# Fitting a nanobody to the helical face of a conjugative transposon protein

A binder at this site must cover exposed aromatic rings while accommodating the polar and charged groups around them. Burying a ring releases water favorably, but burying a polar group costs energy unless it finds a partner. The target is a helix-turn-helix conjugative transposon-like domain-containing protein from Eubacteriales, and the sequence may represent just one domain of it.

Target: MVPEIYQGIVAYQSGDSTAAWTLVQKFTPLLKHYAFILHREDGFEDLQCYFLSLLKTLSLERLSSTSDGAIIKYIAISMHIFVFSLQTSFFRLWLDIIEGGFRL

Starting nanobody: QVQLQESGGGLVQPGGSLRLSCAASGSTSDMINVGWYRQAPGKQRELVAAIIALDRTVYADSVKGRFTISRDNAKNTVYLQMNSLKPEDTAVYYCTALILEDLEWYWGQGTQVTVSS

A model of the two together, with the target as the first chain:
Amino acid sequence: MVPEIYQGIVAYQSGDSTAAWTLVQKFTPLLKHYAFILHREDGFEDLQCYFLSLLKTLSLERLSSTSDGAIIKYIAISMHIFVFSLQTSFFRLWLDIIEGGFRL
Amino acid sequence: QVQLQESGGGLVQPGGSLRLSCAASGSTSDMINVGWYRQAPGKQRELVAAIIALDRTVYADSVKGRFTISRDNAKNTVYLQMNSLKPEDTAVYYCTALILEDLEWYWGQGTQVTVSS
């Protein structure tokens, strides 16, 4: 049986735009968690954009497991690295000072 | 407390048009993501149209070209313009939205759309 999240990502990569909606709904708790940590104007919107870009470009054939749990873990790790990099980036800090906010 | 209210449903002949509205009350905060679902008797609820991240629109294949979702930020209201309606569009239409203030999903009570000759 092909996992539900895997199937959703395949559909999204194949051009089914409604898959984007379904995936965002499923991952809202994760996105909300990192929006809280990022604590920036438009933070949730930026995280949604990054999330959808990540899923669009994800190389499913490189995954060692396509179980929903494995994919969730991969996404969570990728989101964590993204948020941490933004918070500690010299470029991000510089943009925050100059523009009063940062957008992806 | 946030509440979503749909309006604009009714009875219309095949080929006709309706415009549904979804308005949030109890919050002045934006609906970041908003979607329209429909459910016909005896069928599973299905996504019809949505806006993601305030401006990315998506449509089910069955309504593409006939339905248009749009947003009026000043009124904190989202619309579903339904043109060229068919009997198979008959359903209860529900609005759902993610509210920026609390990042929680809310659902409306639904509005009936009936397309019959």

Nothing here is measured in a laboratory: every structure and every effect comes from computation. Numbering runs sequentially along each chain rather than following an antibody scheme.

In the starting model, residues from the nanobody's framework and all three binding loops (CDR1 to CDR3) surround target Trp21, while CDR1 and CDR3 meet at target Phe44. Each design is made from and compared with the template, the best sequence so far. All edits are in the binder.

## The surfaces around the target's aromatic rings

Ala50→Val + Ile51→Met + Leu98→Pro ranks far worse, with no reliable binding pose. In the template, Ala50 of CDR2 rests on target Trp21, Ile51 grazes it, and Leu98 of CDR3 lies against target Phe44. Valine may crowd the tryptophan and proline may distort CDR3, but their effects cannot be separated.

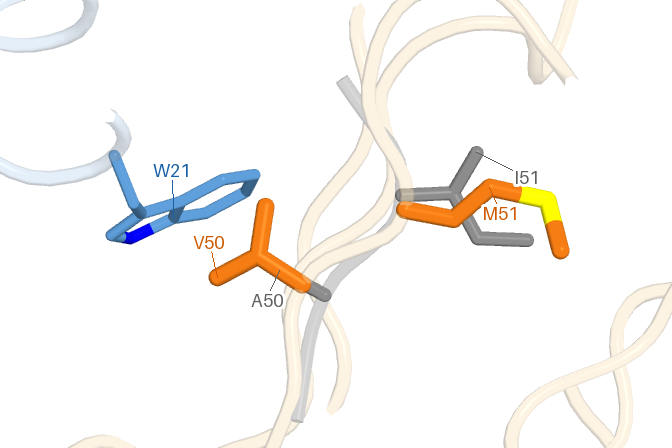
Ala50→Val and Ile51→Met laid onto the template near target Trp21, with old side chains gray, new ones orange and target residues blue. In every panel, a dashed line is a polar contact in that particular model; the text counts only contacts that most of the models share.

Val34→Met is predicted to be neutral, and the template stays. Both side chains at this CDR1 position only brush target Trp21, so the longer one adds no evident packing.

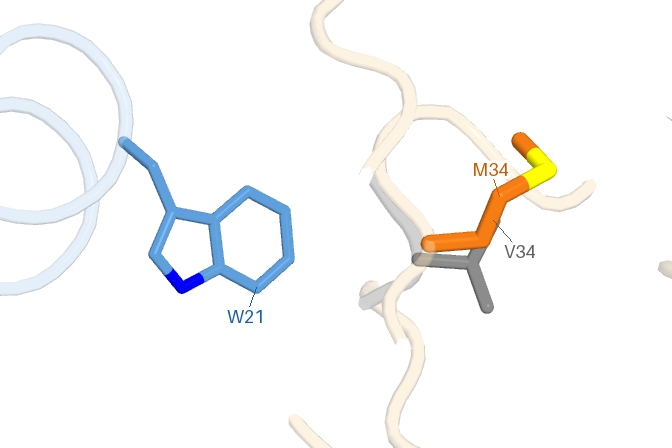
Val34→Met beside target Trp21.

Ile32→Arg + Asn33→Asp + Ile51→Phe underperforms severely in silico, and the model cannot place the binder with confidence. In CDR1, Ile32 normally covers target Phe44, while Asn33 lies on target Trp21 and hydrogen-bonds to target Gln48. Putting charges against these rings may be costly, though the bulkier residue at 51 could also contribute.

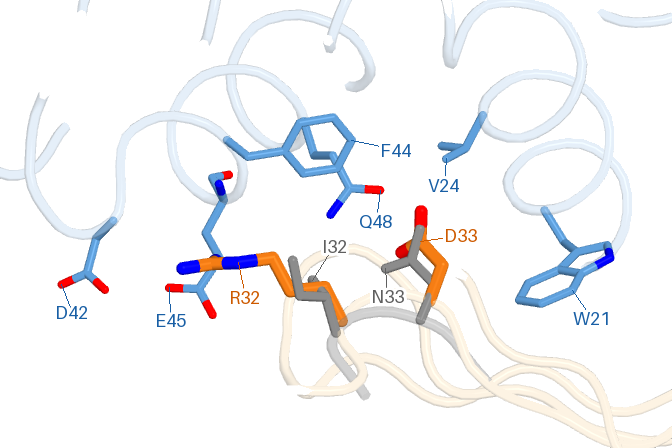
Ile32→Arg and Asn33→Asp laid onto the template near target Trp21, Phe44, Glu45 and Gln48.

Gly35→Asn + Tyr59→Asn is predicted to be strongly deleterious, leaving no dependable pose. Gly35 of CDR1 sits at the edge of target Trp21, and Tyr59 of CDR2 skims target Ser17 and Thr18. Such light contacts explain little, although a side chain at 35 may find no room.

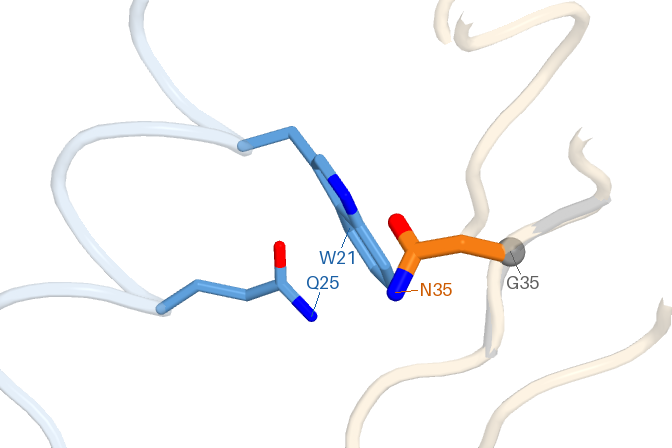
Gly35→Asn laid onto the template near target Trp21 and Gln25.

With Gly35→Asn + Val58→Ile + Thr96→Tyr, the design ranks much worse and its placement is again uncertain. Val58 of CDR2 contacts target Ser17, and Thr96 of CDR3 meets target Trp21. All three edits add bulk, which suggests overcrowding. Asn35 recurs from the previous design but is never tested alone.

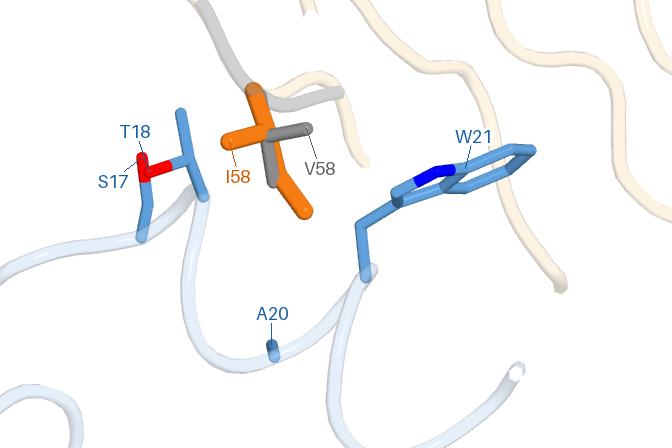
Val58→Ile laid onto the template near target Ser17, Thr18, Ala20 and Trp21.

Ile52→Asn + Leu103→Phe underperforms by a wide margin in silico, yielding no trustworthy complex. Ile52 of CDR2 covers target Ala20 and Trp21, a nonpolar patch that offers an amide little. Leu103 of CDR3 fits against target Lys32 and Phe44, where a rigid ring may be awkward. Either edit could be responsible.

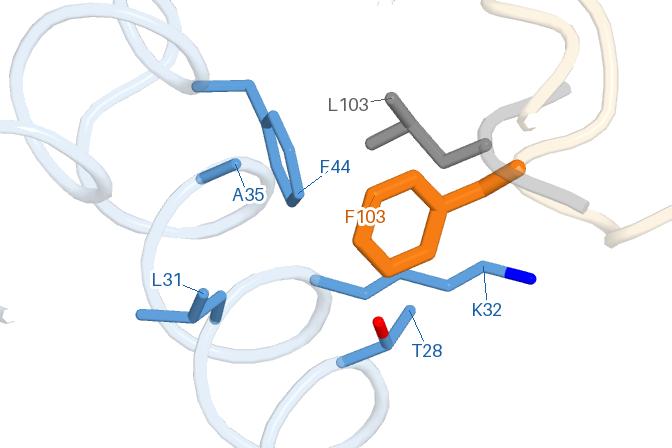
Leu103→Phe laid onto the template near target Lys32, Ala35 and Phe44.

## The rim of the interface

Leu100→Glu ranks better and becomes the template. This CDR3 leucine has no persistent target contact, and the glutamate lies near target Asp42 and Glu45, whose like charges should repel it. Its own contacts therefore do not explain the gain. Elsewhere, binder Ile32 now reaches target Glu45, and the Leu103 backbone hydrogen-bonds to target Lys32, so the loops may settle differently.

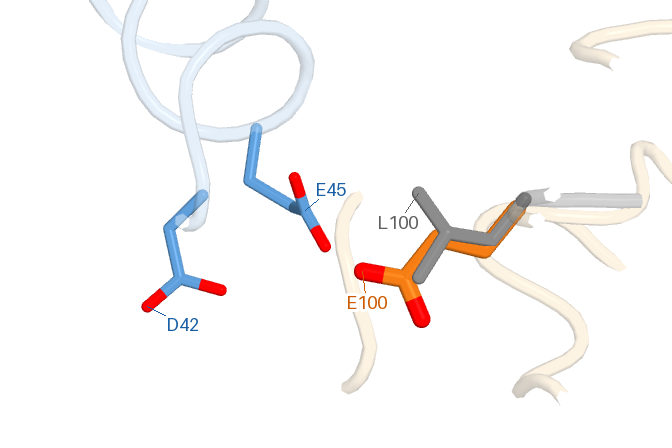
Leu100→Glu with target Asp42 and Glu45.

Tyr59→Val leaves the ranking essentially unchanged and is not kept. Valine skims target Ser17 and Thr18 just as tyrosine does, suggesting that the ring is dispensable.

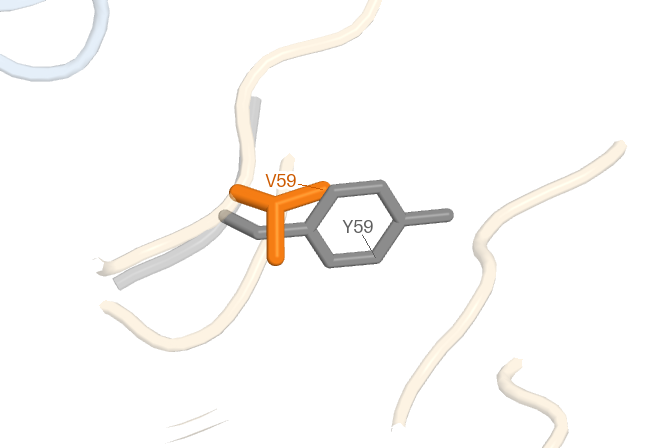
Tyr59→Val, with no target residue near enough to be drawn.

## CDR1 and CDR3 around target Phe44

Asn33→Pro + Gly35→Pro + Leu103→Pro is predicted to be highly deleterious, and no credible pose emerges. Proline restricts the backbone and lacks an amide hydrogen. These edits remove the Asn33 side chain that bonds to target Gln48, stiffen position 35, and replace the leucine lying on target Lys32 and Phe44. The fold itself may also suffer.

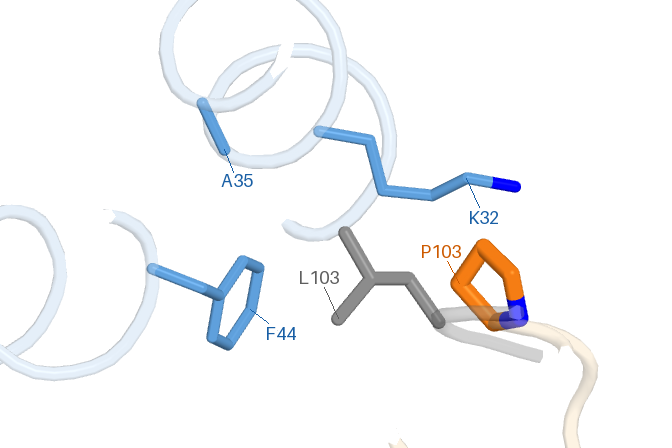
Leu103→Pro laid onto the template near target Lys32, Ala35 and Phe44.

For Ile32→Leu + Asp102→Ile + Leu103→Ile, the predicted effect is neutral, so the template stands. Binder Leu32 still covers target Phe44 and Glu45. Ile103 keeps both the packing and the backbone bond of its predecessor, and position 102 still only grazes target Lys32. Exchanging aliphatic isomers apparently preserves the fit.

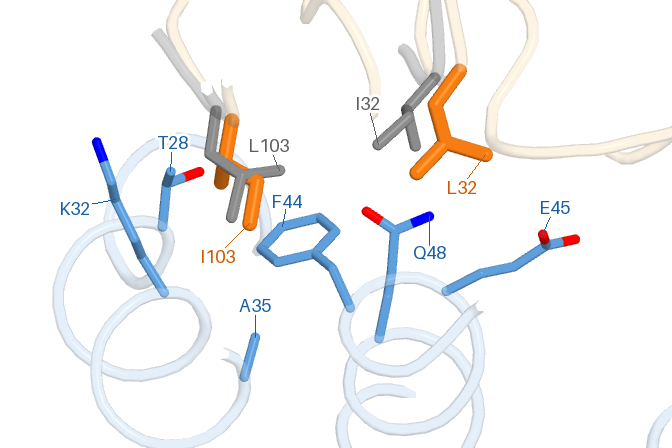
Leu103→Ile and Ile32→Leu with target Lys32, Phe44 and Glu45.

Leu98→Ser + Glu100→Asn ranks far below the template, without a reliable pose. Serine is too short and polar to cover target Phe44 as leucine does. Asparagine removes a like charge near target Asp42 and Glu45, but any relief this brings does not rescue the pair.

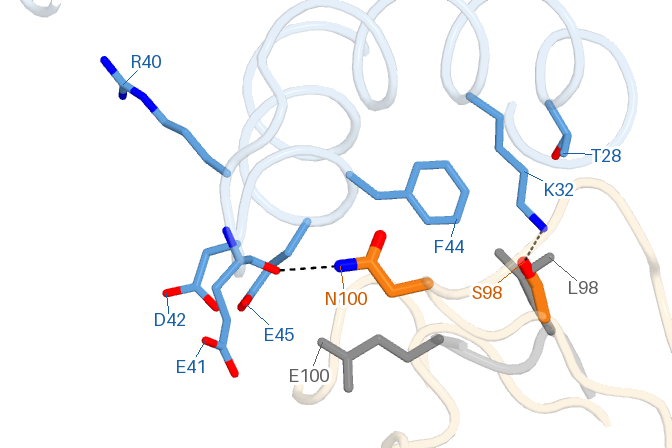
Glu100→Asn and Leu98→Ser near target Asp42, Phe44 and Glu45.

Leu98→Val + Glu104→Lys also underperforms heavily in silico, with the binding mode unresolved. Valine shortens the reach toward target Phe44. Glu104 of CDR3 forms a salt bridge with target Lys32, and lysine would turn that attraction into repulsion. Both are plausible causes.

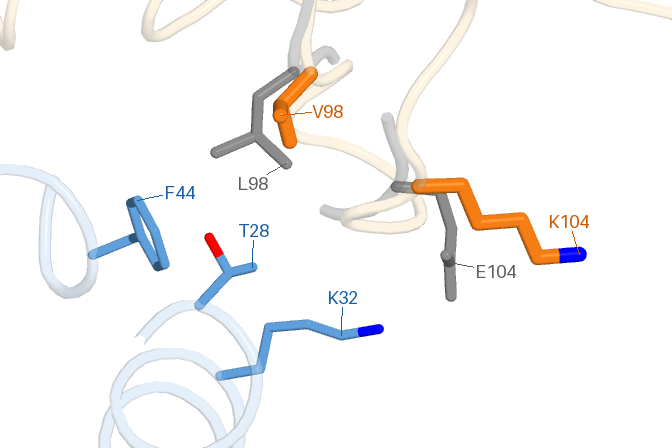
Leu98→Val and Glu104→Lys laid onto the template near target Thr28, Lys32 and Phe44.

Leu98→Thr on its own ranks worse. Threonine makes only glancing contact with target Phe44, and the Leu103 backbone loses its bond to target Lys32. A new contact between binder Arg56 and target Leu52 does not compensate. This isolated edit suggests that position 98 needs leucine's nonpolar reach, consistent with the poor showing of designs carrying proline, serine or valine there.

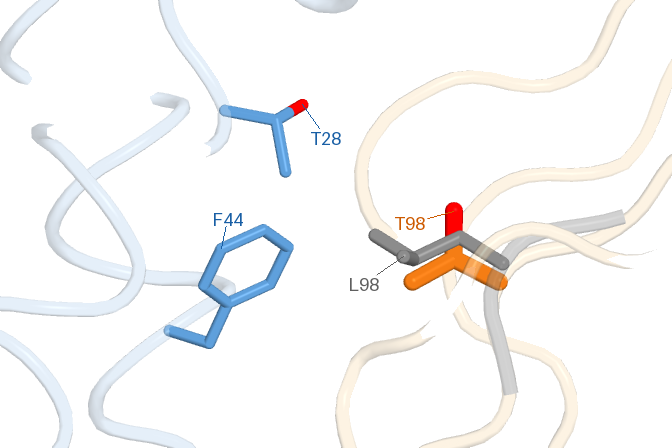
Leu98→Thr with target Thr28 and Phe44.

## CDR1 and CDR2 along target Trp21 and Gln48

Asn33→Glu + Leu54→Asn is predicted to be severely deleterious, and the binder finds no convincing position. Leu54 of CDR2 only brushes target Glu45 in this template. Asn33 is more closely involved, and glutamate would put a longer, charged group between target Trp21 and Gln48. That makes it the likelier cause, though it is not isolated.

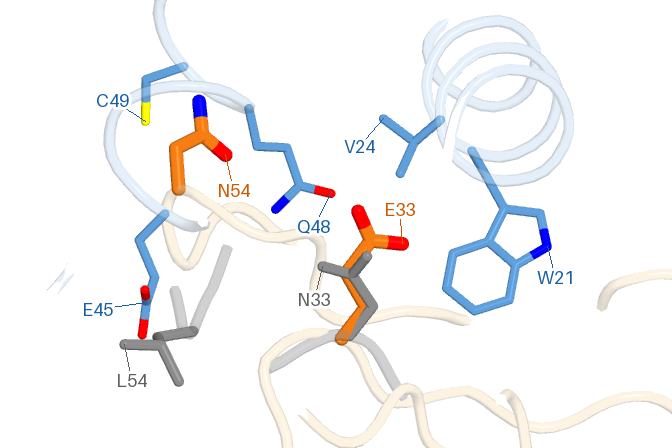
Asn33→Glu and Leu54→Asn laid onto the template near target Trp21, Glu45 and Gln48.

Val34→Met + Ala50→Gly + Tyr59→Phe outperforms the template in silico, and all three edits are carried forward. Met34 remains marginal to target Trp21, Gly50 touches that ring less than alanine does, and the Phe59 backbone gains a hydrogen bond to target Ser17. The backbone bond to target Lys32 shifts from binder Leu103 to Asp102. Removing a methyl group at 50 might let CDR2 sit closer, but no single edit can take the credit.

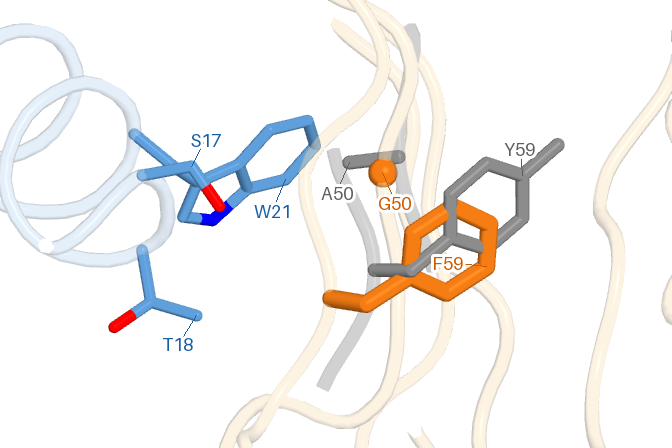
Tyr59→Phe and Ala50→Gly with target Ser17, Thr18 and Trp21.

Asn33→Tyr + Ile52→Gln ranks much worse and gives no dependable complex. Binder Ile52 now spans target Ala20, Trp21 and Gln48, and glutamine would make that cover polar. Tyrosine adds a large ring where the compact Asn33 bonds to target Gln48. Both changes may disturb the same patch.

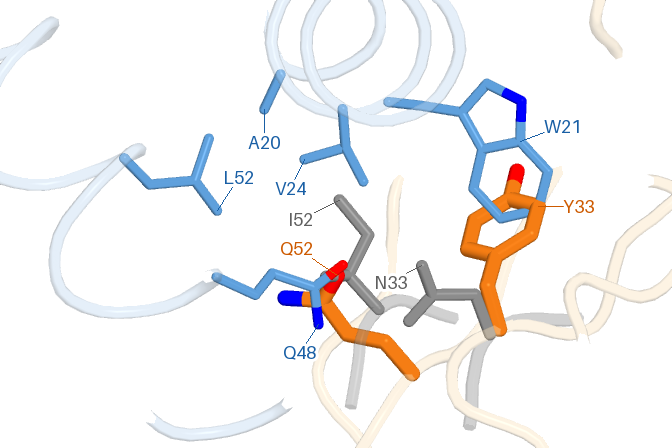
Ile52→Gln and Asn33→Tyr laid onto the template near target Ala20, Trp21 and Gln48.

Thr57→Leu + Phe59→Ser makes no appreciable difference in silico and is not adopted. Position 57 of CDR2 loses its faint contact with target Ser17, while Ser59 keeps the bond to that residue, as a backbone interaction can. Binder Ile52 and Arg56 gain contact with target Leu52, and Val58 with target Trp21, without evident benefit.

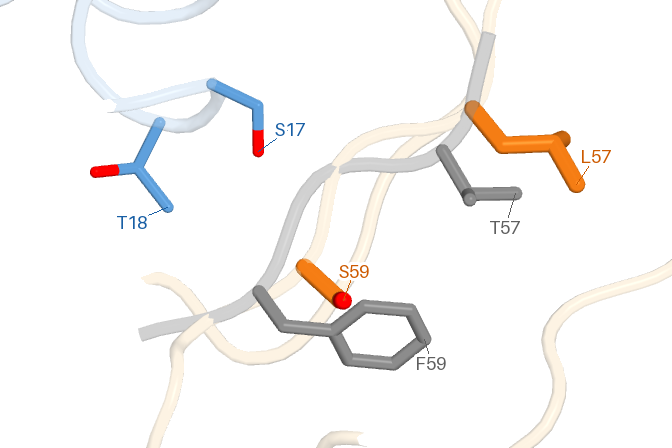
Phe59→Ser and Thr57→Leu with target Ser17 and Thr18.

Ala53→Gly + Leu54→Arg is predicted to be beneficial and gives the new template. Position 53 of CDR2 only grazes target Gln48 before and after, and neither residue at 54 holds a lasting contact. Binder Arg56 gains target Leu52 and Val58 gains target Trp21, but both contacts also appear in the preceding neutral design. The contacts thus leave the improvement unexplained.

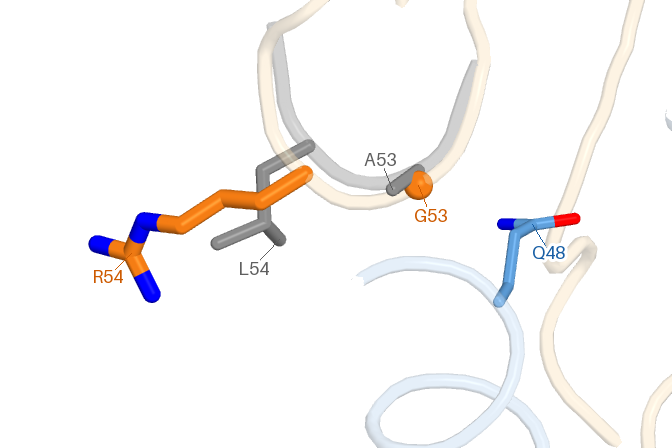
Ala53→Gly and Leu54→Arg near target Gln48.

Ile52→Ala underperforms in silico. Alanine still touches target Trp21 but no longer reaches target Ala20 or Gln48. Binder Phe59 also loses its bond to target Ser17, and Thr96 its contact with target Trp21. The larger nonpolar side chain probably steadies the neighboring interface as well as filling its own space.

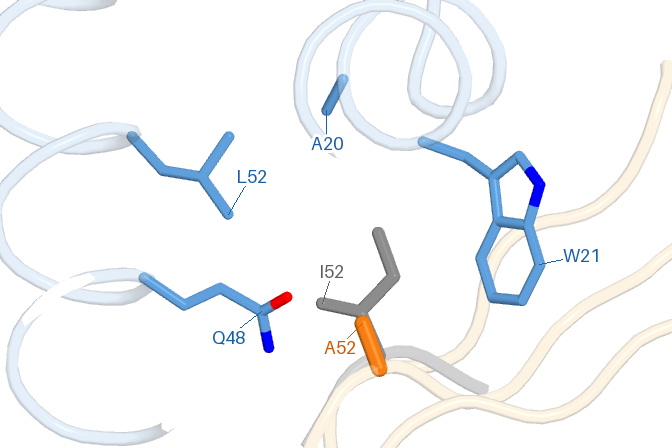
Ile52→Ala with target Ala20, Trp21, Gln48 and Leu52.

## The assembled interface

The best design carries Val34→Met + Ala50→Gly + Ala53→Gly + Leu54→Arg + Tyr59→Phe + Leu100→Glu. It ranks far better than the starting nanobody, and its interface is predicted with confidence.

Final nanobody: QVQLQESGGGLVQPGGSLRLSCAASGSTSDMINMGWYRQAPGKQRELVAGIIGRDRTVFADSVKGRFTISRDNAKNTVYLQMNSLKPEDTAVYYCTALIEEDLEWYWGQGTQVTVSS

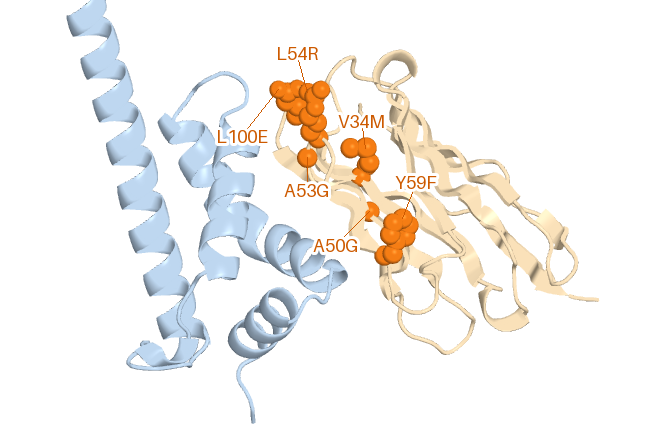
The final complex, with the target pale blue, the binder pale orange and side chains that differ from the start as orange spheres.

The predictions favor a binder that encloses target Trp21 and covers target Phe44. Single edits give the clearest evidence for sizeable aliphatic side chains at binder Ile52 and Leu98. Leucine or isoleucine serves at binder positions 32 and 103. Framework Tyr37 and Leu47, with Trp105 of CDR3, complete the enclosure of target Trp21, although no edit tests them.

Among polar contacts, the models favor keeping the compact binder Asn33 by target Gln48 and the acidic Glu104 by target Lys32, with the caveat that both are changed only in combinations. Binder position 59 accepts varied side chains, and the retained edits all lie at lightly engaged positions or reduce bulk. The changes to avoid, on these predictions, are shorter or polar residues at binder 52 and 98 and, less certainly, prolines in the contact loops, added bulk at 35, 50 or 96, and new charges against the target's aromatic rings.